# Reading a minibinder's interface with a Vibrionaceae carrier domain

A methionine stands near the start of a short helix on the target, a carrier domain-containing protein from Vibrionaceae, offering a flexible, greasy side chain to a partner. Nearby lie small hydrophobic residues and a string of acidic ones. The binder is a helical miniprotein of 94 residues. All structures and binding effects described here come from computation, not from experiment.

Target sequence: MQLITQSKMEAWLLEYLMPTFHQNNLSPNVNTSFDALGLDSMTRVQLVTALEDELGVELDPVLGFEYPTIASLCKQVESMQEA

Starting binder: DEIRRFARFFRREIAEVARGAGSKREGREAAEALEEFFKALESGDPEEARRYFSKLLDVLYRIYRYADEEVKEDFKILFRELVRFFLRVYEAAQ

Modelled complex:
Amino acid sequence: MQLITQSKMEAWLLEYLMPTFHQNNLSPNVNTSFDALGLDSMTRVQLVTALEDELGVELDPVLGFEYPTIASLCKQVESMQEA
Amino acid sequence: DEIRRFARFFRREIAEVARGAGSKREGREAAEALEEFFKALESGDPEEARRYFSKLLDVLYRIYRYADEEVKEDFKILFRELVRFFLRVYEAAQ
Repeated sequence: MQLITQSKMEAWLLEYLMPTFHQNNLSPNVNTSFDALGLDSMTRVQLVTALEDELGVELDPVLGFEYPTIASLCKQVESMQEA
Repeated sequence: DEIRRFARFFRREIAEVARGAGSKREGREAAEALEEFFKALESGDPEEARRYFSKLLDVLYRIYRYADEEVKEDFKILFRELVRFFLRVYEAAQ
């Protein structure tokens, strides 16, 4: 099984959230909090589900709450594959 | 009928997890949000359904944050089941 890298997941999520960055007049940045992006709880669940579908792995939707930036979420998902 | 069975199931599961976490007050808050979510679904109001589901998730995460590790694992299962249910019925209602 090939591991999914943090940088590949970050690139995908940046693209996923590009309209949201634009709507908030923010430059794309993996360290911007989901709170600063105005993401409600349902949107955080939807983005984790979308990432789960893209990667073909099972992800707990609570991850979008525990790791509230693209960088932290992707770092956690990468580390889960190594365990 | 099927929706009502899911509502009873999730209300019970939320109460059990909240009790295990010692979060009785938050458990009742979550149950109220769940009830309002199902009312919104039955009335065909997807904006309200999304709003109450988001509130439900916020309350459940508050319970999760302070729960013991044993309760957190049961909580993750419930959280995933709720999300899967919501996405199925919300997409069907759109």

In the starting model, the binder meets the target with helices 3 and 4. Binder residues R50, F53, F86 and L87 surround the methionine, target M42, while binder Y61, Y64 and F79 gather around target V62. Each variant is made from the parent sequence, meaning the best design up to that point, and is compared with it. Substitutions are always in the binder.

## F79→M and R80→K

These positions are neighbours on helix 4. F79 rests against target P61, V62 and F65, while R80 forms a salt bridge with target D60 and leans on P61. The double variant's predicted affinity for the target increases, and it becomes the parent sequence.

M79 retains only the contact with V62, and binder Y61 loses touch with that valine. K80 stays against P61 but trades D60 for a salt bridge with target E52 and a hydrogen bond to the backbone of target L59. Lysine's compact charged tip may suit this spot better than arginine's broad one, though neither substitution can be credited alone.

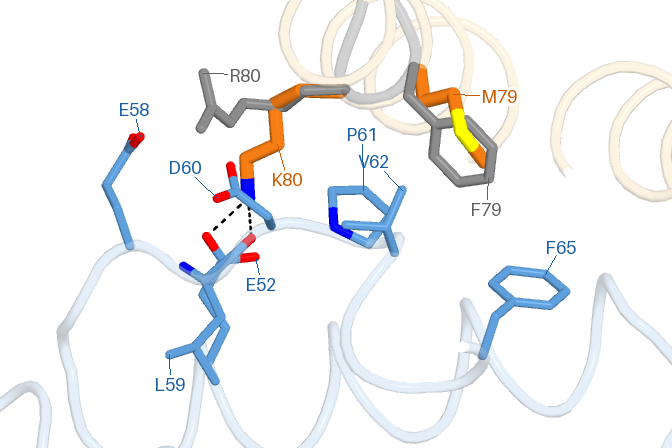
R80→K and F79→M beside target E52, L59, D60, P61, V62 and F65, with old side chains in gray, new ones in orange and target residues in blue. Each close-up shows one of several predicted models, with close polar atoms joined by dashes; a bond that most other predictions lack is treated as absent in the text.

## K80→T

Threonine replaces the lysine that reaches target E52, L59 and P61. Modelled binding after K80→T is far worse than that of the parent sequence, which keeps its lysine.

T80 manages only a hydrogen bond to target D60. New polar contacts appear elsewhere, including a salt bridge from binder K76 to target E66, but binder L57 comes away from target M42 and V45, and binder Y64 from V62. Threonine is short and uncharged, so the likely lesson is that position 80 needs both reach and positive charge.

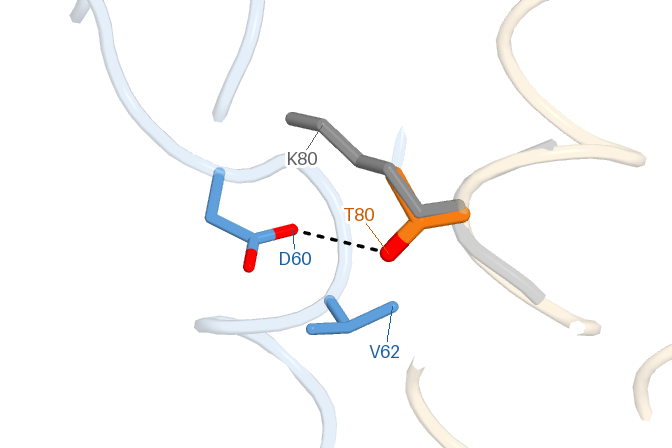
K80→T near target D60 and V62, with the old binder laid onto the new pose.

## L57→P and F86→R

L57, on helix 3, lies against target S41, M42 and V45, and F86, on helix 4, touches M42. Relative to the parent sequence, predicted binding deteriorates sharply, and the pair is dropped.

The binder shifts on the target. P57 no longer reaches V45, while R86 keeps M42 and adds hydrogen bonds to target T43 and Q46. Binder R50 loses its hold on target D40, M42 and T43. Proline lacks the backbone hydrogen needed within a helix, and arginine brings charge beside a hydrophobic residue; either or both could be responsible.

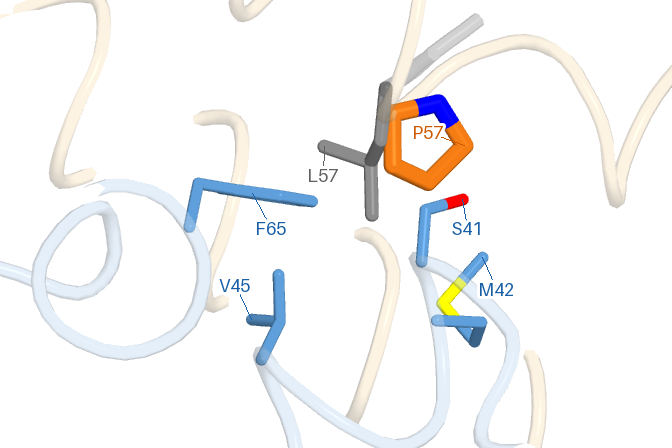
L57→P with target S41, M42, V45 and F65.

## R84→K

In the parent sequence, R84 on helix 4 forms a salt bridge with target E58. The calculation for R84→K suggests essentially unchanged binding, so arginine stays.

K84 has no persistent partner on the target. The lost bridge seems to be worth little, perhaps because water competes well for exposed charges. Note the contrast with position 80: a salt bridge in a model does not by itself tell you how much a residue matters.

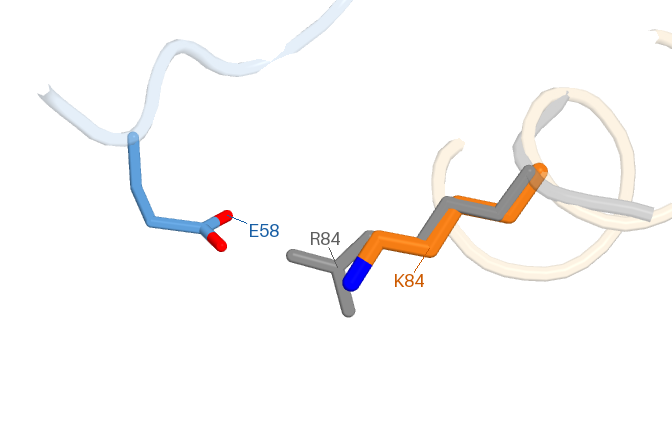
R84→K and target E58.

## F53→L

F53, on helix 3, touches target M42. Tighter binding is computed for F53→L, and this variant becomes the parent sequence.

Leucine keeps the M42 contact, and the differences appear around it. Binder S54 settles against target D40, Y61 regains target V62, and K76 meets target P61. Meanwhile, binder R50 gives up its hydrogen bond to target Q46, and Y64 lets go of target E66. A smaller hydrophobic side chain plausibly lets the helices seat more comfortably around the methionine.

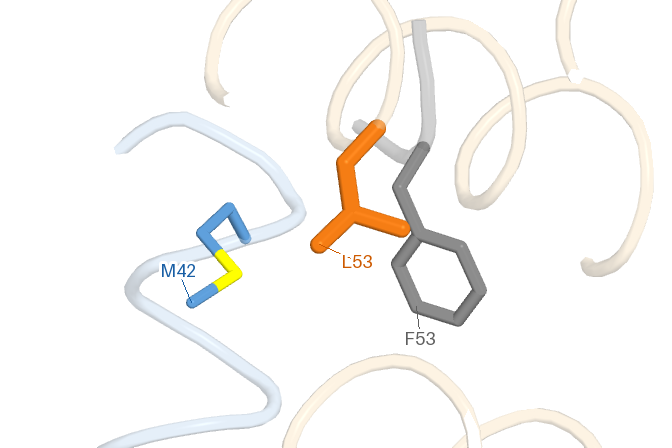
F53→L next to target M42.

## S54→N and L87→V

S54, on helix 3, sits against target D40 and hydrogen-bonds to the backbone of S41 and M42. L87, on helix 4, contacts target M42 and Q46. With both substitutions, predicted binding worsens, and neither is kept.

N54 preserves the serine's contacts and adds a hydrogen bond to D40, whereas the shorter V87 only grazes its partners. Binder Y64 gains a hydrogen bond to target D60, and binder R84 loses a salt bridge it had with target D53. The extra hydrogen bonds bring no net benefit, but this pair alone cannot show which substitution is costly.

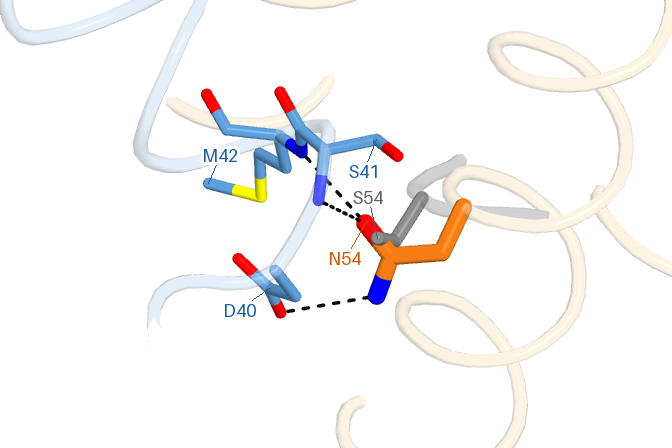
S54→N with target D40, S41 and M42.

## Y64→F

Y64, on helix 3, now touches only target V62. The Y64→F variant's predicted affinity is maintained, and the parent sequence stands.

F64 makes the same contact. The substitution removes just a hydroxyl, and the tyrosine's hydrogen bond to target E66 is already absent in this parent, so the ring appears sufficient.

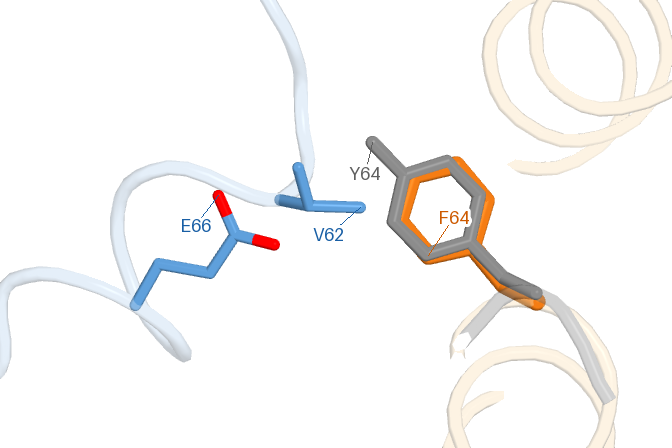
Y64→F near target V62 and E66.

## P46→L and K76→R

Binder P46, on helix 3, makes no lasting contact with the target. K76, on helix 4, lies against target D60 and P61 and forms a salt bridge with D60. Modelled binding after these substitutions is on par with that of the parent sequence, which is retained.

L46 also stays clear of the target, and R76 reproduces the lysine's contacts. Either long, positive side chain seems able to pair with this aspartate.

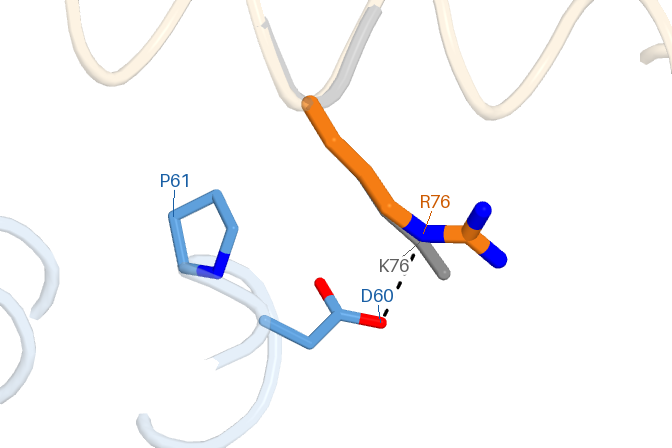
K76→R beside target D60 and P61.

## E16→R and L87→V

E16, on helix 1, has no steady target partner, while L87 contacts target M42 and Q46. Relative to the parent sequence, predicted binding persists about unchanged, and the pair is not adopted.

R16 finds no partner either. V87 again only brushes M42 and Q46, and binder V83 loses M42. Since valine is tolerated here, suspicion for the earlier decline falls on S54→N or on that particular combination. Asparagine might be an awkward fit so close to the target backbone, but it is never tested alone.

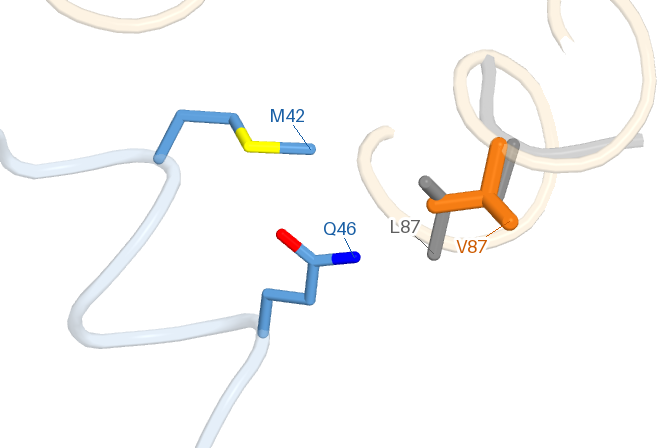
L87→V with target M42 and Q46.

## R19→A and S43→A

Binder R19 is on helix 1 and binder S43 on helix 2, and neither engages the target. The calculation suggests much the same binding with both as alanine, so the parent sequence carries on.

The alanines make no target contacts. Alanine sits well in helices, and trimming these side chains probably leaves the binding face undisturbed.

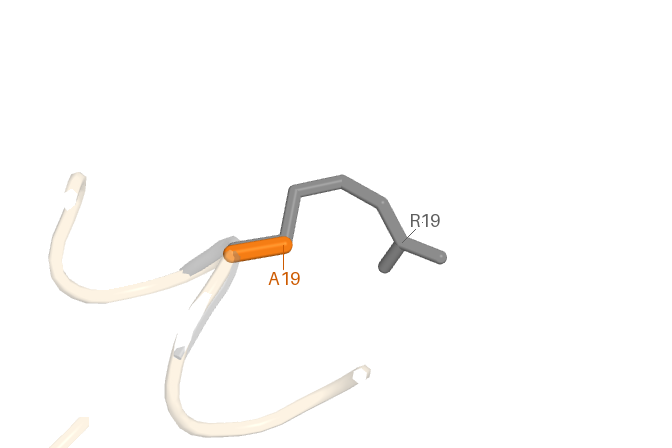
R19→A, with no target residue close enough to be drawn.

## E42→D

Binder E42, on helix 2, has no consistent contact with the target. Essentially unaltered binding is computed for E42→D, and glutamate remains.

Aspartate keeps the charge on a shorter side chain and likewise has no target partner, so a neutral result is unsurprising.

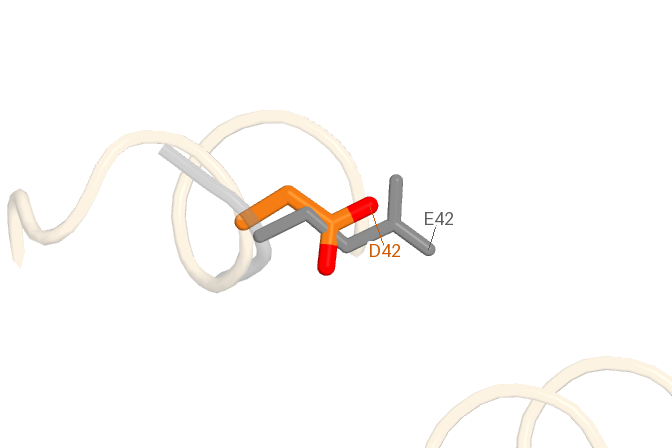
E42→D, with no target residue near enough to show.

## L57→M and Y61→L

Both positions are on helix 3. L57 touches target S41, M42 and V45, and Y61 spreads across target V62, F65 and E66. For this pair, predicted binding worsens greatly, and the variant is set aside.

M57 keeps the leucine's contacts, but L61 reaches only F65. Binder M79 also loses target V62, and L87 loses target M42. The pattern points toward the missing aromatic ring, which covers more surface than leucine can, although a cost from M57 cannot be excluded.

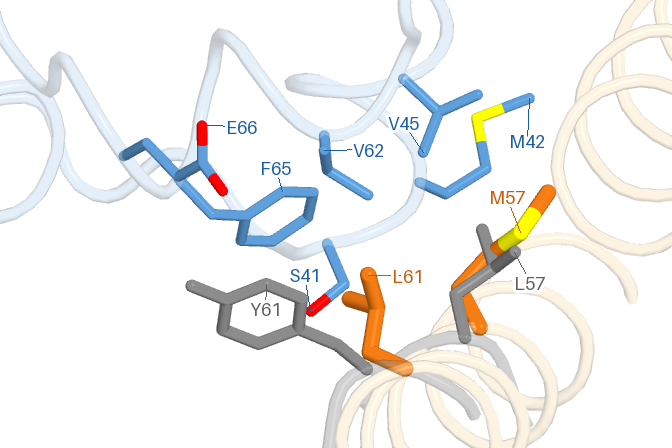
L57→M and Y61→L facing target S41, M42, V45, V62, F65 and E66.

## G22→S

G22 lies in a binder loop and has no regular target contact. The G22→S variant's predicted affinity stays about the same, and glycine is kept.

S22 does not engage the target either, and the loop appears to tolerate a small side chain. Binder M79 loses a contact with target P61 that it makes in the parent, at no evident cost.

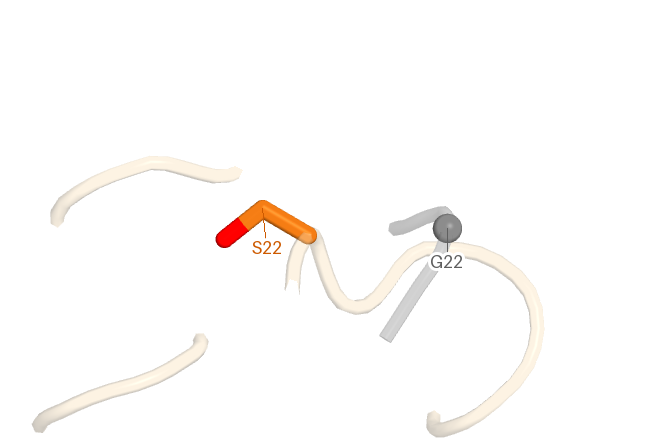
G22→S, with the old binder laid onto the new pose and no target residue close enough to be drawn.

## R62→E

Binder R62 follows Y61 on helix 3 but has no stable target partner. Modelled binding after R62→E is worse than that of the parent sequence, so arginine is retained.

E62 makes no target contact, and the only loss is between binder R50 and target M42. The contacts do not readily explain the result. Reversing a charge near an acidic target could add longer-range repulsion, or it could disturb the binder's own helix.

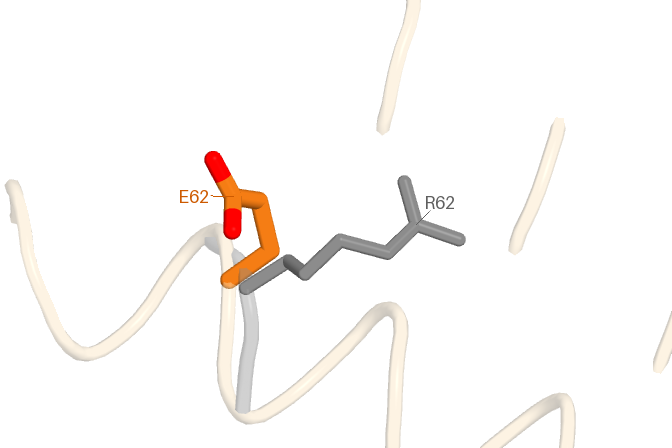
R62→E, with no target residue within drawing range.

## D58→S and K76→R

Binder D58, on helix 3, hydrogen-bonds to target S41, and K76 pairs with target D60 while touching P61. Relative to the parent sequence, predicted binding is about level, and neither substitution is carried forward.

S58 preserves the hydrogen bond, and R76 again stands in for lysine. Position 58 apparently can do its job without a negative charge.

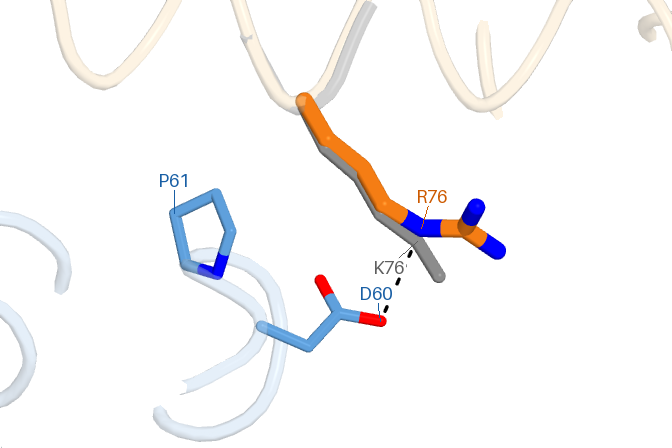
K76→R against target D60 and P61.

## R25→E

R25, on helix 2, makes no sustained contact with the target. The calculation for R25→E suggests unchanged binding, and the parent sequence stays.

E25 is also out of contact. This is the same charge reversal as at position 62, so location seems to matter: helix 2 is not part of the binding face, whereas helix 3 is.

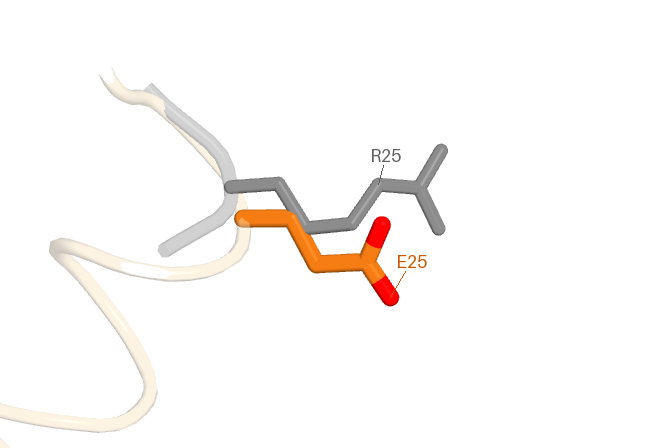
R25→E, with no target residue close enough to appear.

## The final design

The best design overall carries F53→L, F79→M and R80→K. It is predicted to bind far better than the starting binder, and its interface is modelled with confidence.

Final binder: DEIRRFARFFRREIAEVARGAGSKREGREAAEALEEFFKALESGDPEEARRYLSKLLDVLYRIYRYADEEVKEDFKILMKELVRFFLRVYEAAQ

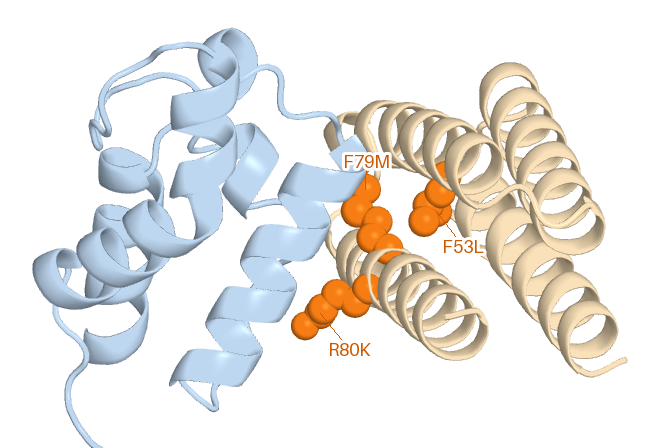
The whole final complex, with the target in pale blue, the binder in pale orange and side chains that differ from the start as orange spheres.

## What this target wants from a binder

The predictions favor a hydrophobic collar around target M42, built from binder L53, L57, V83, F86 and L87. Leucine is preferred to phenylalanine at 53, and valine can be tolerated at 87. Alongside, binder R50 pairs with target D40, S54 hydrogen-bonds to the target backbone, and aspartate or serine at 58 meets target S41.

Over target P61, V62, F65 and E66, the models favor binder Y61, an aromatic ring at 64 and methionine at 79, the last supported only together with K80. The acidic stretch calls for long, positive side chains. Binder K80, which in the final model bridges target E52 and E58 and bonds to the L59 backbone, has the clearest support, while lysine or arginine serves at 76 and 84.

The changes to avoid, on these predictions, are a short, neutral residue at 80 and a negative charge at 62. L57→P with F86→R, L57→M with Y61→L, and S54→N with L87→V are disfavored as pairs. The substitutions tried on helices 1 and 2 and at loop position 22 make little predicted difference, so the fit of helices 3 and 4 deserves the most attention.